# Fitting a minibinder to a Listeria NTF2 family protein

The surface this binder covers is a stretch of beta strands bordered by helices and loops, where hydrophobic side chains lie among polar and charged ones. It belongs to a nuclear transport factor 2 (NTF2) family protein from Listeria.

Target, possibly one domain of the protein: MTAKAYKIAGGVLLVFSLWLNWHTYTQNNSLEKELKTEEQHTQKRKKAYEDEKHAKKIAEKNEGETVETQEKKDVAYQQNHVMEEQLSWNNEALRALFSYHNLAEREENLSYYLTEEQKKKMVLAKSDSDNADGSASLQTQSSFYQSINENSFSTWNVVEVEMEAEGIKTPISLLANLNFTLEEGKWLLSRMEFQENK

Starting binder: GITIEELIEEAKRKGVQVPPKGILYAMLNMYQSDDDDFEPGFINPNSPSYKSFAESMKEKYPELYEVLEELLKKAA

Backbone model:
Amino acid sequence: MTAKAYKIAGGVLLVFSLWLNWHTYTQNNSLEKELKTEEQHTQKRKKAYEDEKHAKKIAEKNEGETVETQEKKDVAYQQNHVMEEQLSWNNEALRALFSYHNLAEREENLSYYLTEEQKKKMVLAKSDSDNADGSASLQTQSSFYQSINENSFSTWNVVEVEMEAEGIKTPISLLANLNFTLEEGKWLLSRMEFQENK
Amino acid sequence: GITIEELIEEAKRKGVQVPPKGILYAMLNMYQSDDDDFEPGFINPNSPSYKSFAESMKEKYPELYEVLEELLKKAA
């Protein structure tokens, strides 16, 4: 090995080291810029949400000049609040029914939203089939509400669900009719019926 | 009634294509999970939900549906 070979090897290492340093420097700047952009975007969304909420509060306050409708507003607000709560329970029940990684997970998640009668049906329906695992994912939902009485309501839900097993994805569209009853401050699923949605 | 496994075995014997067993279980579970006598993997033609399940089977897997219908007639 000659002294020229050592100088060439040293030169290549220097150039490579400078290249690595420059490459690392540009990657770090790109990552930091991306992180700052995402933080700013998130803060903008949060601020926009809070500004909208504040503006909505002011608009509601200014609307209060309609004296004749104040009692009607109070009744409508209470009715809408009850419906919003009922629909929240409906949405959680649909998520438990149609978004799961296996049937055991589905049963566990559903147990929080079922009446005791429905839980007994689900426990009795349990199977030892260890090879029947499939997942599901709720893709879209359109829900139609119907009040029955003070202690019950129903919904009709058009849902698109993607089933998956053994790497094969299969879409299905369902019409789900769900009935709920009020038990100890909870809106529990008491009956469900499913149909193909064509 | 018949099991999904019985349906798959008969379909394979007749050379009919079958989807993954897990898809058939999920599909049955979605239609019949509220039935009084629901049992995962068991196709009960007397259940209230069978008609909807059968229509979906006919739509998605028409040859498999014909095997299903034949087996159910024999089991009756």

Every structure here is a computed model, and every outcome is a prediction drawn from those models rather than a measurement. Each candidate mutates the working design, the best so far, and is compared with it. The binder has 76 residues, and all target residues mentioned have higher numbers than that.

## Asparagine 29 to glutamate, tyrosine 31 to phenylalanine

Both mutations fall in the binder's second helix. Asn29 grazes the target's Leu103 and Arg106, while Tyr31 lies against Ile172, Leu174, Phe194, Gln195 and Glu196.

The candidate scores far below the starting design and is dropped. The model cannot place it reliably on the target, so there are no contacts to show which mutation is responsible.

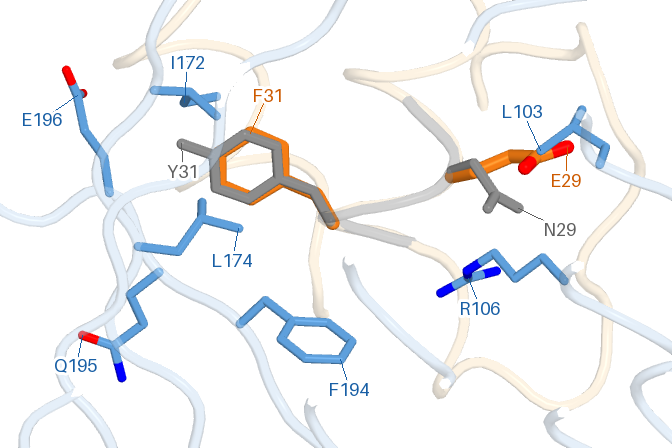
Asparagine 29 to glutamate and tyrosine 31 to phenylalanine, overlaid on the earlier pose, with old side chains gray, new ones orange and target residues, including Arg106 and Phe194, blue. Here and below, any dashes link polar atoms that lie close in one sampled model; only those that persist from model to model count as bonds in the text.

## Tyrosine 31 to phenylalanine, leucine 71 to alanine

The same Tyr31 mutation now accompanies one at Leu71, a fourth-helix residue with no lasting target contact.

This pair is predicted to bind better and becomes the working design. Phe31 keeps tyrosine's neighbors, Ala71 stays off the interface, and binder Met30 gains contact with Tyr100 and Val161. A largely hydrophobic patch may prefer a ring without a hydroxyl, though neither mutation is tested alone. Glu29 now looks the likelier cause of the previous result.

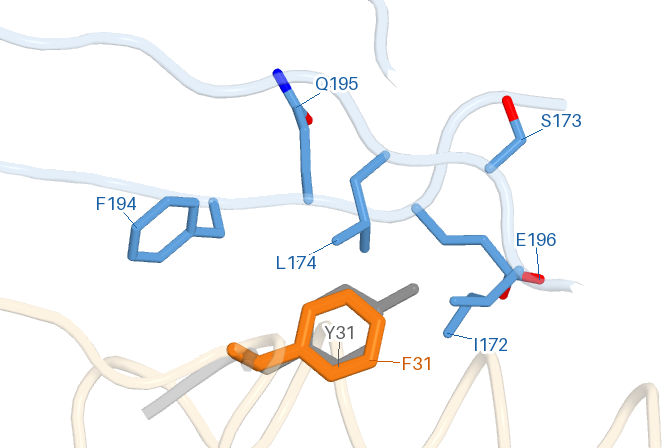
Tyrosine 31 to phenylalanine, beside target Ile172, Leu174 and Phe194.

## Serine 56 to asparagine

Ser56, in the third helix, hydrogen bonds through its backbone to the target's Glu196.

Predicted affinity is much lower, so serine stays. Asn56 presses against Ile172 and Glu196, while binder Phe31 loses Leu174 and Lys60 loses Ile172. The larger side chain probably disturbs the packing around it.

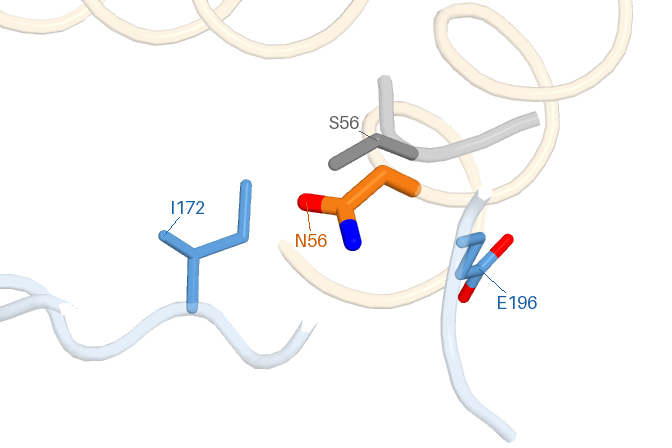
Serine 56 to asparagine, with target Ile172 and Glu196.

## Proline 40 to phenylalanine

Pro40 sits in a binder loop and rests on the target's Ala125.

The mutation is predicted to be harmful and is set aside. Phe40 reaches Leu103 instead, and binder Phe38 picks up Val123, suggesting that the loop rearranges without proline's constraint.

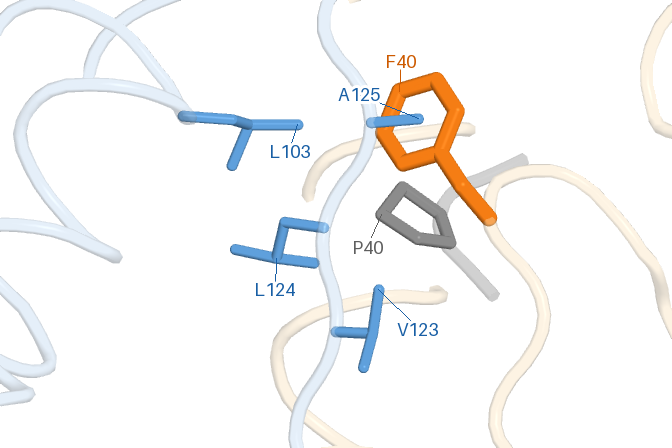
Proline 40 to phenylalanine, near target Leu103, Val123 and Ala125.

## Serine 33 to histidine, glutamate 59 to aspartate

Loop residue Ser33 brushes the target's Met192 and Glu193. Glu59, in the third helix, sits near another negative charge, Glu196.

The prediction is essentially unchanged, and the working design stands. His33 settles against Met192 and Glu193, and Asp59 touches Lys198 but remains near Glu196. Binder Ser56 loses its hydrogen bond, so gains and losses may cancel.

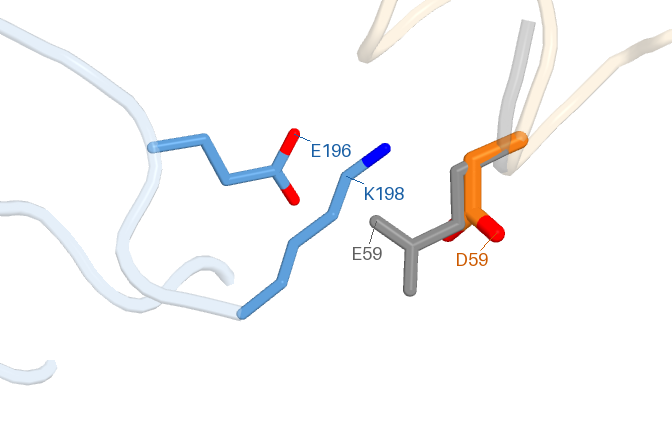
Glutamate 59 to aspartate, with target Glu196 and Lys198.

## Alanine 26 to glutamine

Ala26, in the second helix, touches only the target's Met163.

Glutamine comes out ahead in the prediction and is carried forward. It keeps Met163, adds contact with Tyr100 and Gly134, and hydrogen bonds to Tyr100 and the backbones of Ser135 and Glu164. Its amide can both donate and accept hydrogen bonds, and reaching these partners apparently outweighs binder Met30's loss of Tyr100 and Val161.

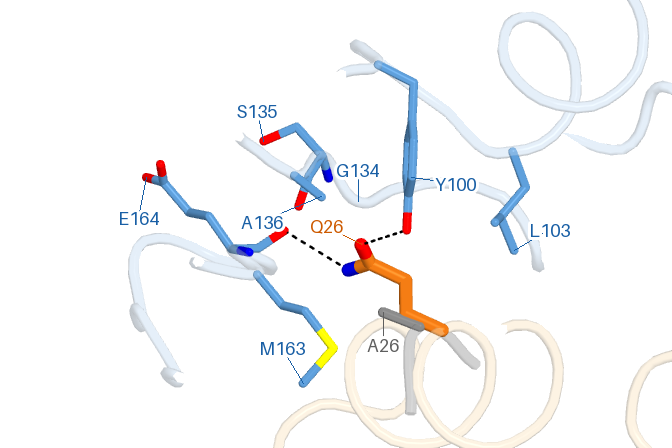
Alanine 26 to glutamine, among target Tyr100, Ser135, Met163 and Glu164.

## Aspartate 34 to proline, aspartate 36 to glutamate

In the loop after the second helix, Asp34 hydrogen bonds to the target's Gln118 and the backbone of Met192. Asp36 only skims Lys121.

The candidate scores above the working design and replaces it. Pro34 nestles against Gln118, Lys121, Met122 and Met192, binder Asp35 takes over the bond to Gln118, and Glu36 lightly touches Ala125. Proline may steady the loop while adding nonpolar contact, but the credit belongs to the pair.

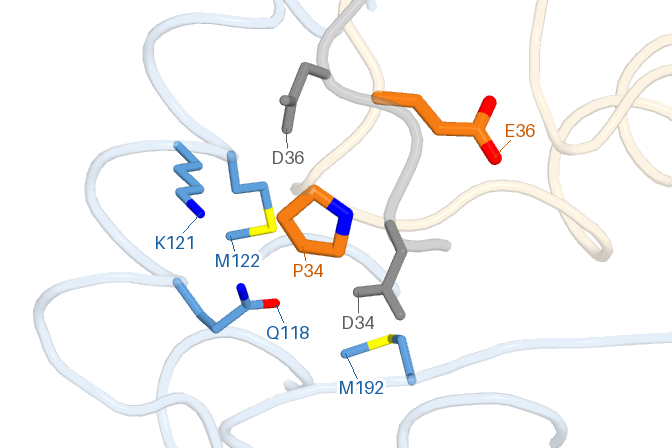
Aspartate 34 to proline and aspartate 36 to glutamate, with the old binder overlaid on the new pose near target Gln118, Lys121 and Met192.

## Phenylalanine 31 to serine, lysine 60 to tyrosine

Phe31 covers the target patch around Leu174. Lys60, in the third helix, lies along Thr170 and Ile172 and hydrogen bonds to Pro171's backbone.

The pair is predicted to bind far worse and is discarded. Ser31 hardly reaches Phe194, and Tyr60 touches Thr170 and Pro171 without the hydrogen bond. Uncovering the hydrophobic patch is a likely cost, though both mutations may contribute.

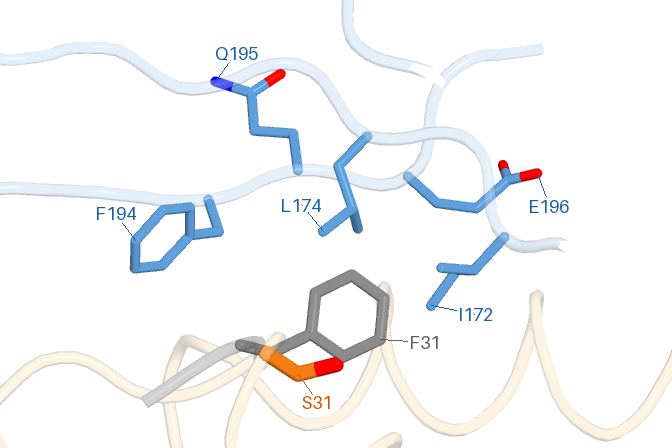
Phenylalanine 31 to serine, facing target Ile172, Leu174 and Phe194.

## Serine 52 to asparagine

Ser52, in the third helix, leans on the target's Gln195.

Asparagine comes out behind in the prediction and is not kept. It retains Gln195 and adds a hydrogen bond to Phe194's backbone, but binder Met30 loses Val161 and Pro34 loses Lys121. The new bond may come at the expense of packing elsewhere.

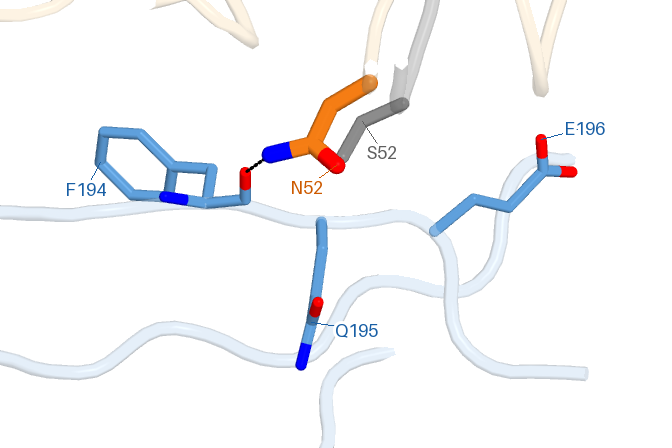
Serine 52 to asparagine, beside target Phe194 and Gln195.

## Methionine 30 to tryptophan, serine 52 to histidine

From the second helix, Met30 fits among the target's Phe98, Val161, Met163 and Leu174. Ser52 contacts Gln195.

Predicted affinity is lower, and neither mutation is retained. Trp30 adds Ile172 and a hydrogen bond to Tyr100, while His52 bonds to Glu193. However, binder Phe31 loses Ile172 and Gln26 loses its bond to Glu164. The bulkier residues seem to displace useful neighbors.

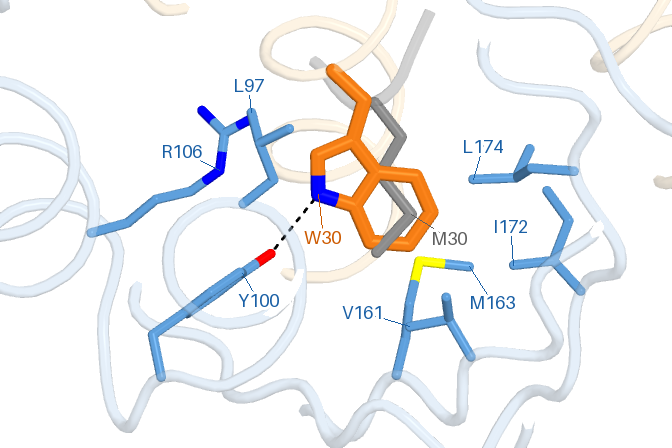
Methionine 30 to tryptophan, among target Tyr100, Val161, Met163 and Leu174.

## Aspartate 35 to arginine, glutamate 59 to isoleucine

Loop residue Asp35 hydrogen bonds to the target's Gln118 and forms a salt bridge with Lys121. Glu59 still lies near Glu196.

The candidate scores below the working design, which stays. Ile59 meets Glu196 without charge repulsion, but Arg35 finds no stable partner. Replacing an acid with a positive charge near Lys121 plausibly costs more than isoleucine recovers.

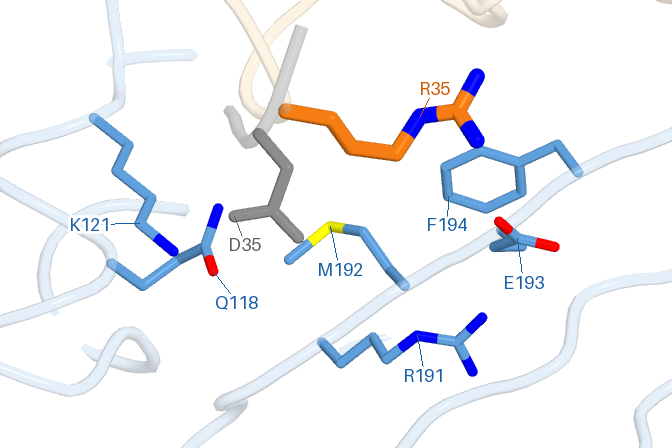
Aspartate 35 to arginine, near target Gln118 and Lys121.

## Asparagine 29 to tryptophan, proline 40 to asparagine

Asn29 makes only glancing contact with the target's Leu103 and Arg106, and Pro40 now rests on Lys126.

Together these mutations are predicted to be harmful, and both are dropped. Trp29 spreads across Leu103, Arg106, Glu107 and Ala125, yet Asn40 scarcely meets the target and binder Pro34 loses Gln118. A loosened loop would fit both replacements of Pro40, although tryptophan could share the blame here.

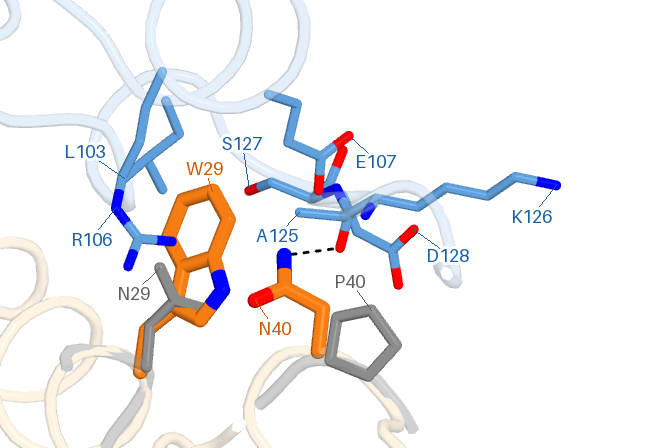
Asparagine 29 to tryptophan and proline 40 to asparagine, with target Leu103, Arg106 and Lys126.

## Glutamine 26 to phenylalanine, lysine 60 to arginine

Gln26 hydrogen bonds to the target's Tyr100 and Glu164's backbone, while Lys60 contacts Thr170, Pro171 and Ile172.

This candidate falls far behind in the prediction and is set aside. The binder shifts on the target, and Phe26 touches only Met163. Arg60 keeps the Pro171 bond and gains a salt bridge to Glu196, making the lost glutamine bonds the likelier explanation.

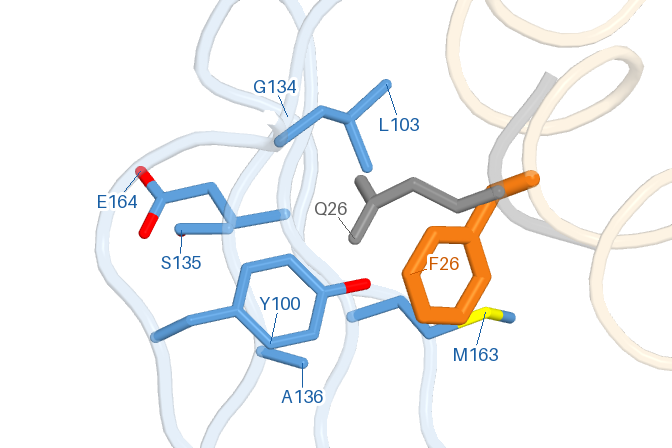
Glutamine 26 to phenylalanine, beside target Tyr100, Met163 and Glu164.

## Glutamine 26 to glutamate, glutamine 32 to phenylalanine

Gln26, bridging the target's Tyr100 and Glu164, becomes an acid of similar shape. Loop residue Gln32 just grazes Phe194.

The pair is predicted to bind worse, so both glutamines remain. Glu26 still bonds to Tyr100 but not to Glu164's backbone, perhaps because a carboxylate cannot donate a hydrogen bond. Phe32 makes no consistent contact, and its share of the effect is unknown.

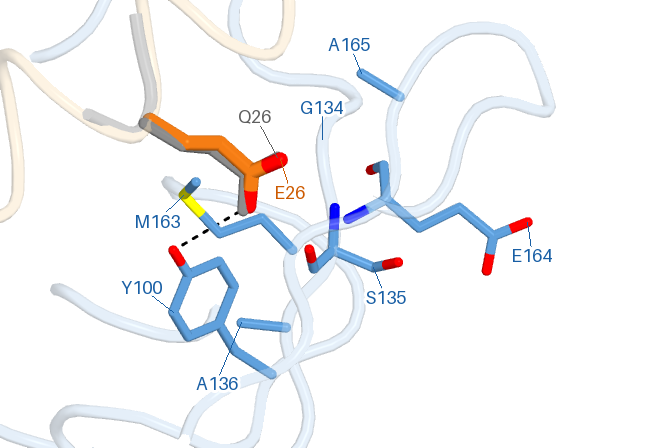
Glutamine 26 to glutamate, with target Tyr100, Ser135 and Glu164.

## Phenylalanine 31 to tryptophan, aspartate 35 to proline

Phe31 occupies the patch around the target's Leu174, and Asp35 engages Gln118 and Lys121.

Predicted affinity drops sharply, and the candidate is discarded. Trp31 keeps phenylalanine's neighbors, but Pro35 loses both partners, and binder Ser33 and Pro34 lose Met192 and Gln118, respectively. Disruption of the loop is a plausible cause, though the larger ring may also matter.

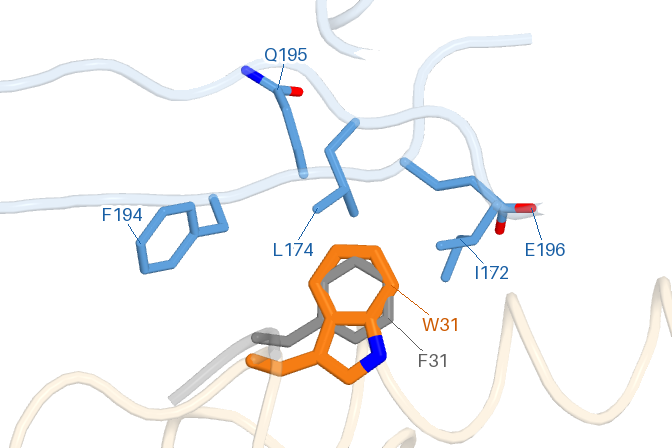
Phenylalanine 31 to tryptophan, against target Ile172, Leu174 and Phe194.

## What this target wants from a binder

The best design carries tyrosine 31 to phenylalanine, leucine 71 to alanine, alanine 26 to glutamine, aspartate 34 to proline and aspartate 36 to glutamate. It scores far above the start, and its interface is modeled with confidence.

Final binder: GITIEELIEEAKRKGVQVPPKGILYQMLNMFQSPDEDFEPGFINPNSPSYKSFAESMKEKYPELYEVLEEALKKAA

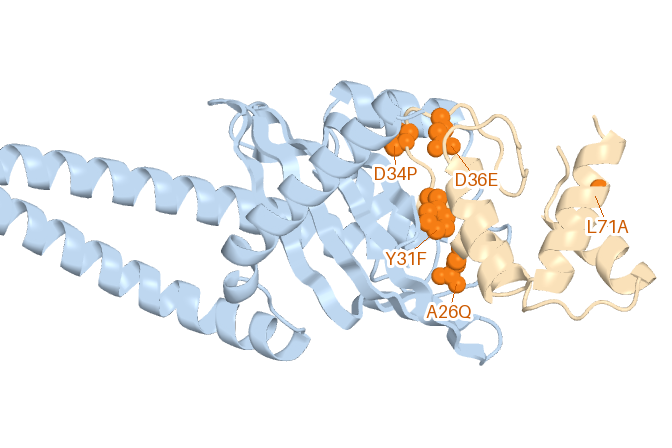
The final complex, with the target pale blue, the binder pale orange and side chains that differ from the start as orange spheres.

The predictions favor a hydrophobic center on the binder's second helix: Ile23 and Met27 against the target's Met163, flexible Met30 beside Phe98 and Val161, and Phe31 across Ile172, Leu174 and Phe194. Next to this center, they favor a neutral amide at position 26 that reaches Tyr100 and the target backbone. That glutamine is the only gain traced to a single mutation.

In the binder's loop, the favored arrangement has proline at 34, an acid at 35 facing Gln118 and Lys121, and proline at 40. On the third helix, it has small serines at 52 and 56, with Lys60 reaching Pro171's backbone.

The predictions argue against enlarging those serines or replacing Pro40. Less directly, paired mutations warn against removing the amide at 26, the ring at 31 or the acid at 35, and against tryptophan at 29 or 30. On this surface, a larger side chain that adds contacts while dislodging its neighbors tends to lower predicted affinity.